The starting design was a minibinder of 63 residues, folded into two helices and set against a DUF4136 domain-containing protein from Opitutae. Every structure and binding effect described here came from computation, and none was measured.

Target sequence: MIRIWLVAIGASLSGCLSATEYNPFVDLDAYDIVVVEDFEGPGKVGYEFAARVTRALSTAGLFSSVVRTEPDGPALRVMGKVTDYDRGNPAMRRRYGHNTGNASFAAVVRLEDYHSGDFVGVVKLKETYQVVDRRDRLHQDVDDLAERAAQDLATQLLELE

Starting binder sequence: ESSNDSDSTADATAAEMFREMLERRIRKAAESGGSEADREAIEAILRAFAEFLESINDDKKRR

Here is the predicted structure of the unmutated complex.
């Protein structure tokens, strides 16, 4: 009963772009370990995002350990795909102004029980610059967006606890 | 200029993940004889997938 409300709250909090869905019958407290696998993505982008996720989850302190290799015990598997990695176009931002050539980052995260493969969640992550601040118009960095996305994942998991 | 394509790619990726998880879990349930735990696990995926599809449809209405 209460777990259904957490799923609805998660969707509501994500607001403009999220179709984040969690399994209401899974308690994240059941997992002491998280295994972060490489994300699919162009070049090194998937690997680097997995590293950002690993650091974000480690810093959040929700799990006793966050690893990249086979766990010794019950574990949550984190994997997925970087679906947008766009550095934008500074010349277009300068020439045409707002919402032209903005940097953007997106990923879709799949959460599973590591050993059973059972569904835990699917999380859409999207970060863009909203040009309400002159700094964002001129100084955009897609890797800062990727860092924000990794932190957003960690925050969402903390709120489910 | 590809922000709409990015949204479509993310939605297609998520839908593929739901289909893959659902297919795998139904196969597992068939192999194990369809316990109550199997039914609950399948129902959780179906509910999440339905909610995902509703969120996509709501986004389309804003266009």
């Amino acid at each position: 009963m209460i777990r259904i409300w957490l799923v609805a709250i998660g969707a509501s909090l994500s607001g403009c772009l999220s179709a984040t869905e969690y399994n209401p019958f899974v308690d994240l407290d059941a997992y002491d370990i998280v295994v972060v696998e490489d994300f699919e993505g162009p070049g090194k982008v998937g690997y680097e995002f997995a590293a950002r996720v690993t650091r974000a989850l480690s810093t959040a302190g929700l799990f006793s350990s966050v690893v990249r290799t086979e766990p010794d015990g019950p574990a949550l598997r984190v994997m997925g795909k970087v679906t947008d990695y766009d550095r934008g176009n500074p010349a277009m931002r300068r020439r045409y102004g707002h919402n032209t050539g903005n940097a953007s980052f997106a990923a879709v995260v799949r959460l599973e029980d590591y050993h059973s493969g059972d569904f835990v969640g699917v999380v859409k992550l999207k970060e863009t610059y909203q040009v309400v601040d002159r700094r964002d118009r001129l100084h955009q960095d897609v890797d800062d967006l990727a860092e924000r996305a990794a932190q957003d994942l960690a925050t969402q998991l903390l709120e489910l606890e | 200029e590809s922000s709409n394509d990015s949204d479509s790619t993310a939605d297609a990726t998520a839908a593929e993940m739901f289909r893959e998880m659902l297919e795998r879990r139904i196969r597992k349930a068939a192999e194990s004889g369809g316990s109550e735990a199997d039914r609950e696990a399948i129902e959780a995926i179906l509910r999440a997938f339905a909610e995902f599809l509703e969120s996509i449809n709501d986004d389309k209405k804003r266009r």

The binder's first helix lay across the target's strands, from D84 and K126 at one end to R110 and E112 at the other, and reached the loop carrying D118 and F119. Its second helix met the target's F119, A19 and E21. Each round altered the template, meaning the best design so far, and was compared with it.

Round one changed D to E at position 59, where the second helix grazed the target's C16. The variant ranked level with the template. The longer acid brushed the target's K124 instead, apparently trading one marginal contact for another.

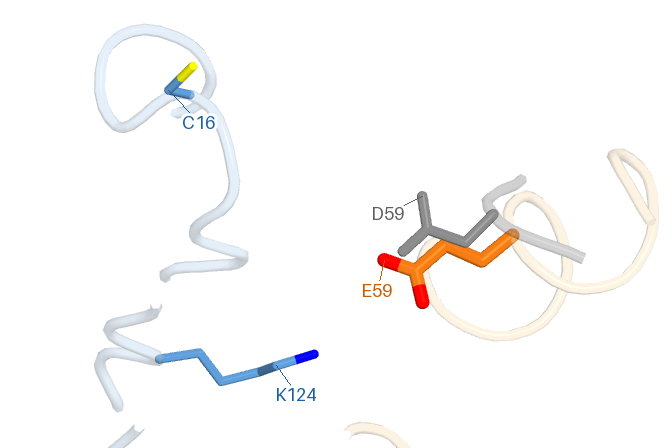
D to E at position 59, with the old side chain gray, the new one orange, and the target's C16 and K124 blue. Each close-up shows one of several predicted models, with close polar atoms joined by dashes; the description keeps to bonds found in a majority of the models.

Round two combined A to I at position 10, K to F at 28 and R to E at 62. A10 had lightly touched the target's T83, V108 and K124, K28 had formed a salt bridge with its D118, and R62 had no stable partner. This design ranked far lower and could not be placed confidently on the target. Losing the bridge may have contributed, but no single substitution could be blamed.

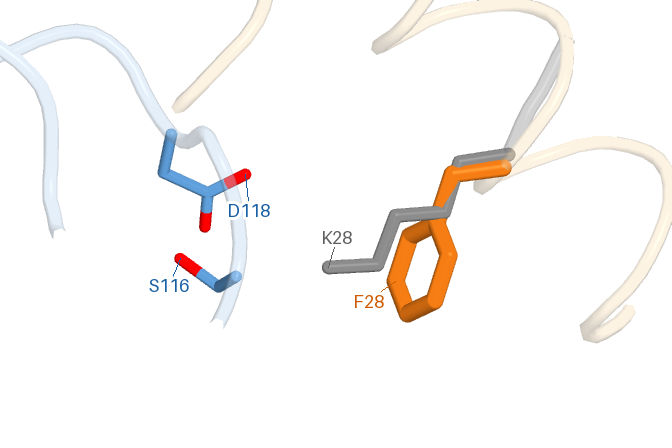
K to F at position 28, overlaid on the earlier pose beside the target's S116 and D118.

In round three came R to S at position 25, the binder's other salt bridge to the target's D118. It was computed to be unfavorable. Serine, short and uncharged, found no lasting contact, and the binder's F52 came off the target's A19. The missing charge pair was the likely cause.

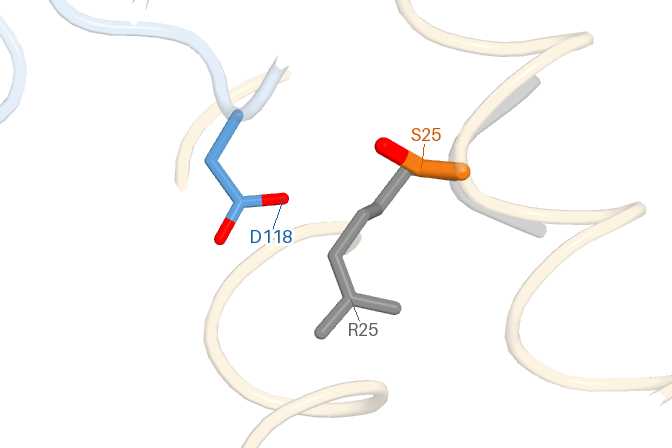
R to S at position 25, with the target's D118.

Round four tried R to K at position 47, which skimmed the target's P24 and F25. The ranking was essentially unchanged. Lysine made no regular contact, and the binder's F52 again left the target's A19, suggesting that neither contact mattered much.

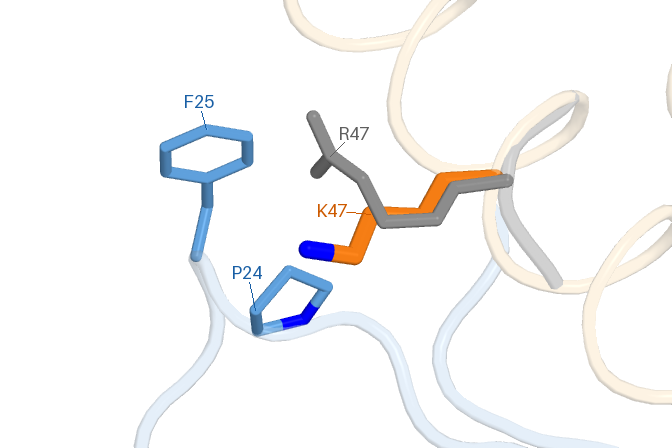
R to K at position 47, near the target's P24 and F25.

Round five brought E to Q at position 20, R to S at 24 and A to N at 44. E20 had paired with the target's R110, while R24 had bridged to its E112 and hydrogen-bonded to its G117 backbone. A44 had just reached the target's N23, F25 and F119. The set was computed to be strongly unfavorable, with no reliable pose. Removing neighboring salt bridges was a plausible reason, though crowding at position 44 could also have played a part.

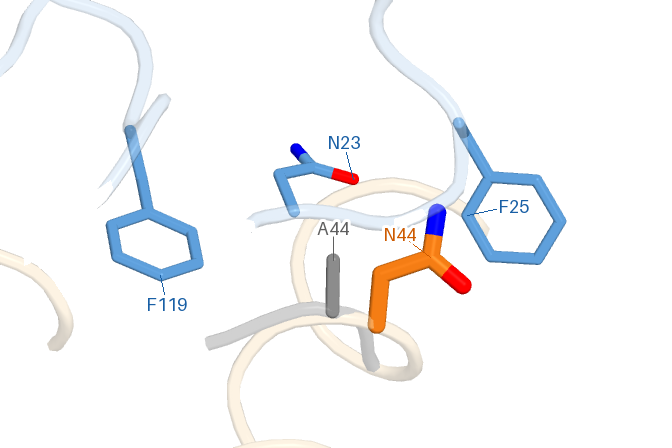
A to N at position 44, superimposed on the earlier pose with the target's N23, F25 and F119.

Round six substituted S to D at position 3, which had no settled contact. The computed effect was neutral. Aspartate did form a salt bridge with the target's K126, but the binder's D7 already paired with that lysine, so another partner may have added little.

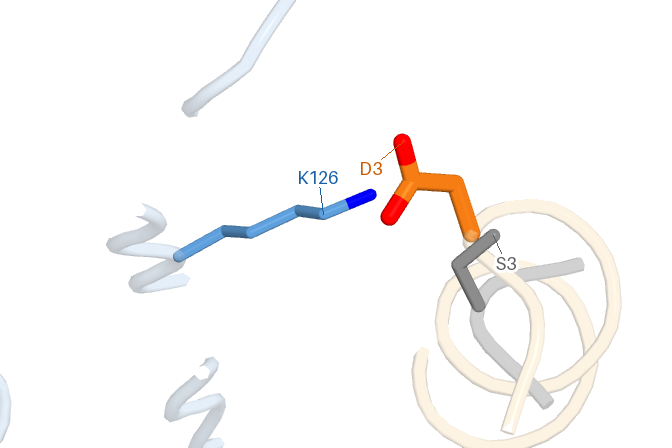
S to D at position 3, with the target's K126.

Round seven changed M to Q at position 21, where methionine rested against the target's R110 and F119. The variant ranked far lower, and its placement became uncertain. Glutamine is similar in length, so the trouble was probably a polar amide where the aromatic ring and the arginine's carbon chain suited a hydrophobic neighbor.

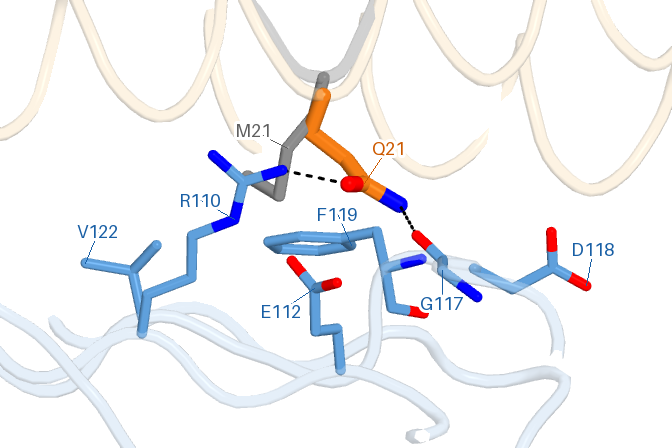
M to Q at position 21, among target residues including R110, F119 and V122.

Round eight made the substitution E to N at position 51, whose acid sat close to the like charge of the target's E21. It ranked higher and became the template. Asparagine hardly touched that glutamate, so the gain most likely came from relieving repulsion.

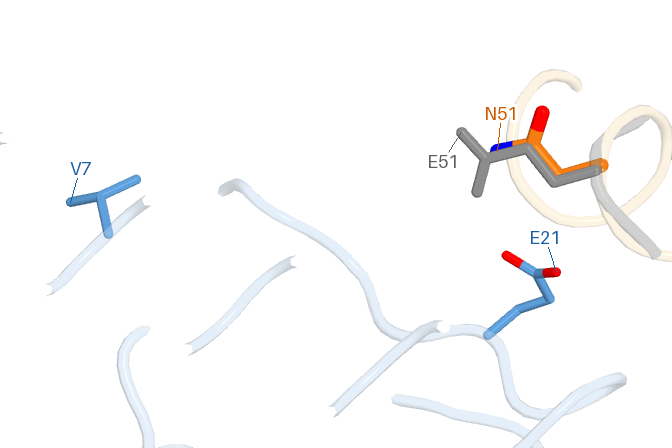
E to N at position 51, with the target's V7 and E21.

Round nine tested S to I at position 6, where serine lay against the target's D84 and hydrogen-bonded to it. This was computed to be favorable and was carried forward. Isoleucine gave up the hydrogen bond but packed against both D84 and K126 of the target. Charged residues have nonpolar stems, and covering them seemingly outweighed an exposed polar bond.

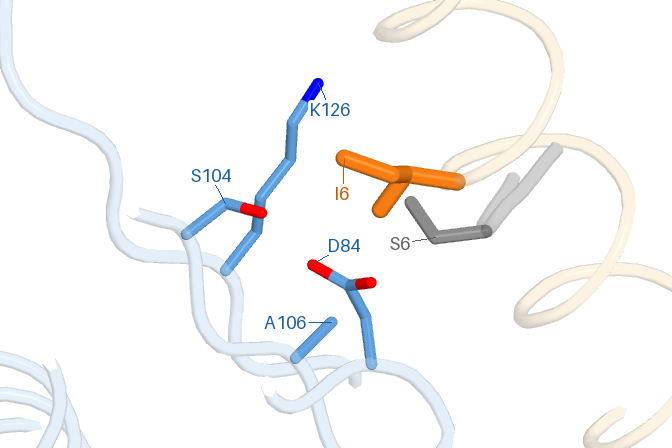
S to I at position 6, with the target's D84, S104, A106 and K126.

For round ten, the substitution was D to E at position 11, which held a salt bridge to the target's K124. The design ranked about the same and was not kept. Glutamate only glanced off the target's S18, while the binder's D7 took up the bridge to K124, perhaps compensating.

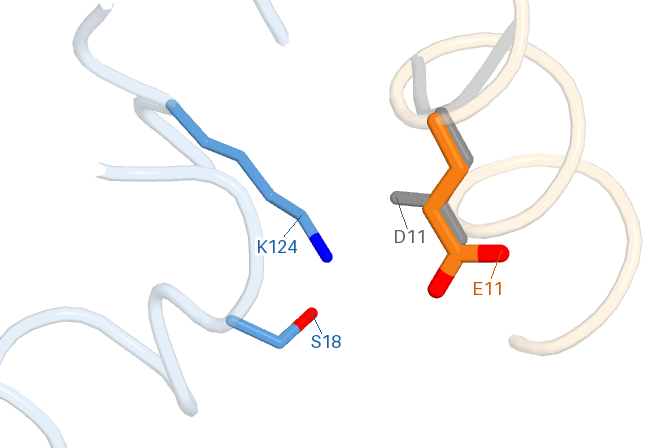
D to E at position 11, with the target's S18 and K124.

Round eleven introduced M to E at position 21, the methionine lying on the target's R110 and F119. The computed effect was strongly unfavorable. Glutamate still touched F119 but made no bridge to R110, and the pose shifted. The binder's D7, A14 and M17 gained packing, while its I6, T13 and M17 lost their respective contacts with the target's K126, K81 and G80. As with glutamine, a polar group seemed poorly suited to this pocket.

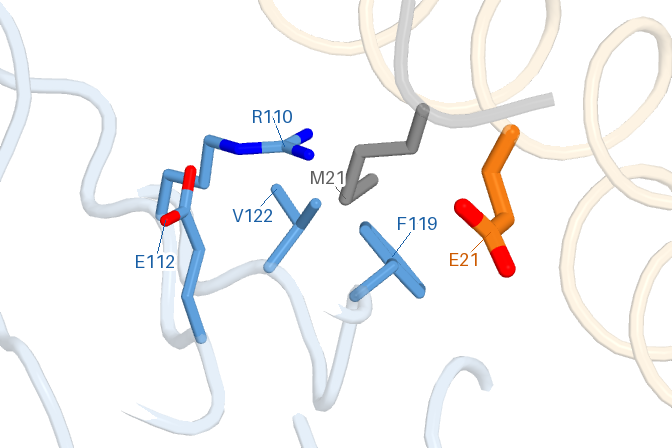
M to E at position 21, with the target's R110, E112, F119 and V122.

Round twelve joined E to P at position 1, D to N at 11 and D to E at 58. Of the old residues, only D11 had a steady partner, the target's K124. The combination ranked higher, and all three substitutions entered the template. P1 packed against the target's D86, N11 hydrogen-bonded to its K124, and E58 remained free. The new packing or the reduced negative charge may have helped, but the credit could not be divided.

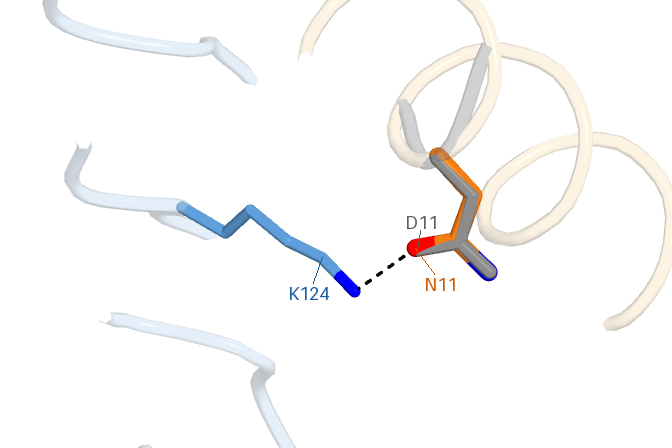
D to N at position 11, with the target's K124.

Round thirteen tried A to M at position 10, the alanine in slight contact with the target's T83, V108 and K124. The ranking held steady, and so did the template. Methionine spread over the target's A106, V108, K124, L125 and K126, and the contacts did not explain why this brought no gain.

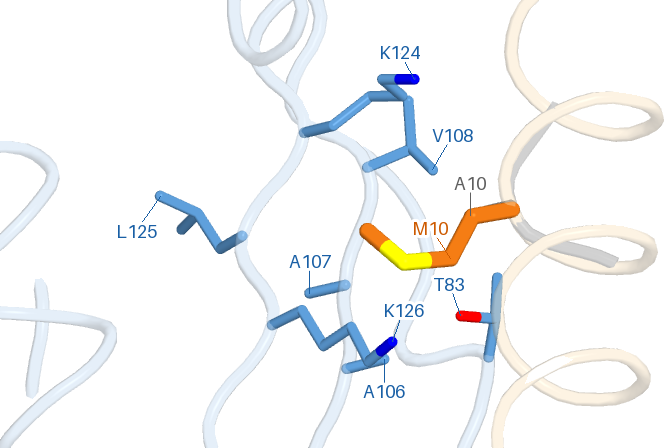
A to M at position 10, with target residues including A106, V108 and K124 to K126.

Round fourteen changed T to V at position 13, seated on the target's K81, T83 and V108. This too was computed to be neutral. Valine kept those partners, although the binder's T9 lost touch with the target's T83. The shared branched shape probably mattered more than threonine's hydroxyl.

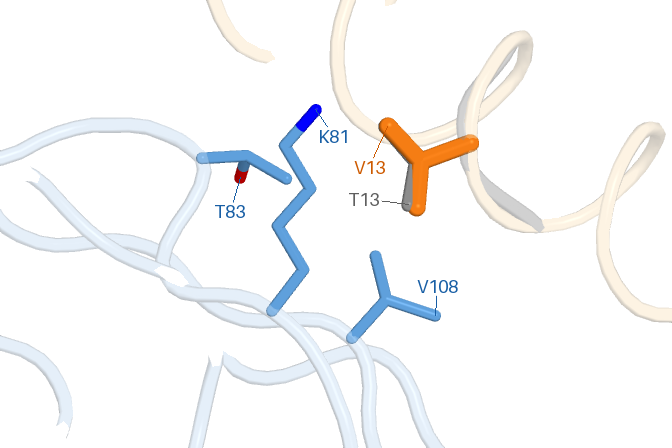
T to V at position 13, with the target's K81, T83 and V108.

Round fifteen combined P to R at position 1, A to Y at 14 and M to D at 17. P1 had leaned on the target's D86, A14 had grazed its V108 and V122, and M17 had covered its G80, V108 and R110. The design ranked far lower, without a trustworthy pose. Burying an acid at 17 or forcing a large ring in at 14 could each account for this, but none of the three was tested alone.

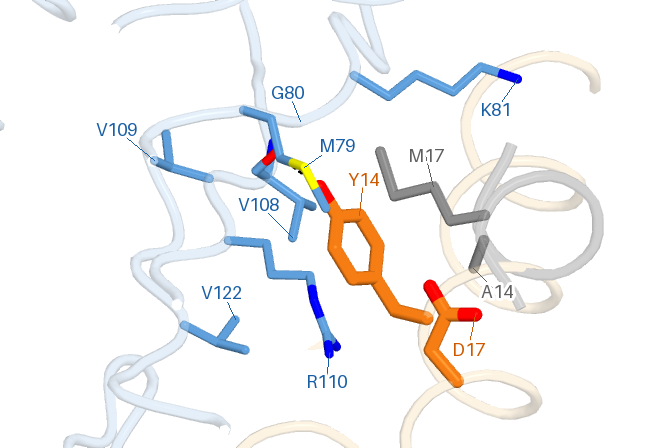
A to Y at position 14 and M to D at 17, with target residues including G80, V108, R110 and V122.

Round sixteen grouped A to M at position 10, E to A at 43 and D to E at 59. A10 lay lightly on the target's T83, V108 and K124, and neither acid had a consistent partner in this template. The variant ranked alongside the template and did not replace it. M10 packed as before, A43 stayed free, E59 bridged to the target's K124, and the binder's F52 gained packing on the target's E21. Again, added contacts did not translate into a predicted gain.

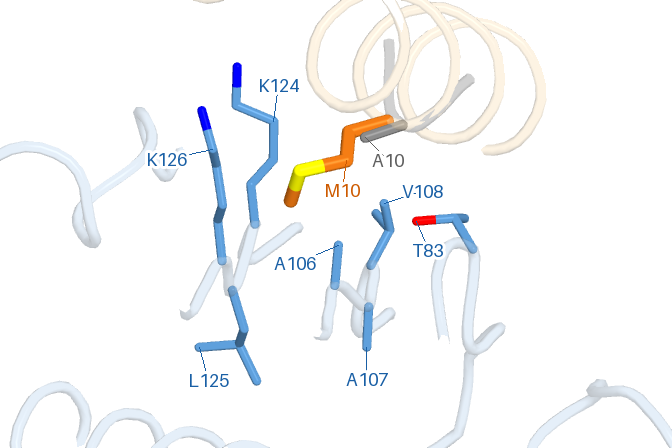
A to M at position 10, shown with target residues including T83, A106, V108 and K124.

The best design overall was therefore the one from round twelve, carrying P1, I6, N11, N51 and E58. It ranked far higher than the start, with a confidently predicted interface.

Final binder sequence: PSSNDIDSTANATAAEMFREMLERRIRKAAESGGSEADREAIEAILRAFANFLESINEDKKRR

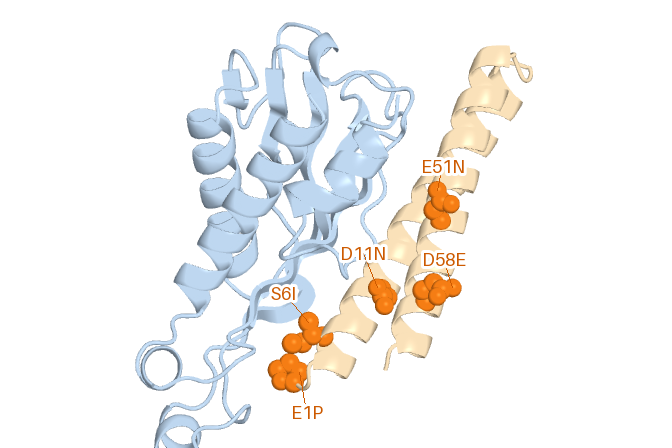
The whole final complex, with the target pale blue, the binder pale orange, and side chains that differ from the start as orange spheres.

For this target, the predictions favored a hydrophobic core with matched charges around it. The binder's M17, F18, M21, I45 and A48 covered the patch around the target's V108, R110, F119 and V122, with the clearest case for staying nonpolar at position 21. Beside that core, they favored arginine at binder position 25 facing the target's D118 and, less certainly, an acid at 20 and arginine at 24 facing its R110 and E112.

Elsewhere in the binder, they favored isoleucine at 6 over the target's D84 and K126, accepted either small branched residue at 13, and preferred a neutral side chain at 51 near the target's E21. The things to avoid were a polar residue at 21, an acid at 51 and, probably, stripping salt bridges from beside the core. Extra bulk at 10 and extra salt bridges at the edges brought no predicted benefit.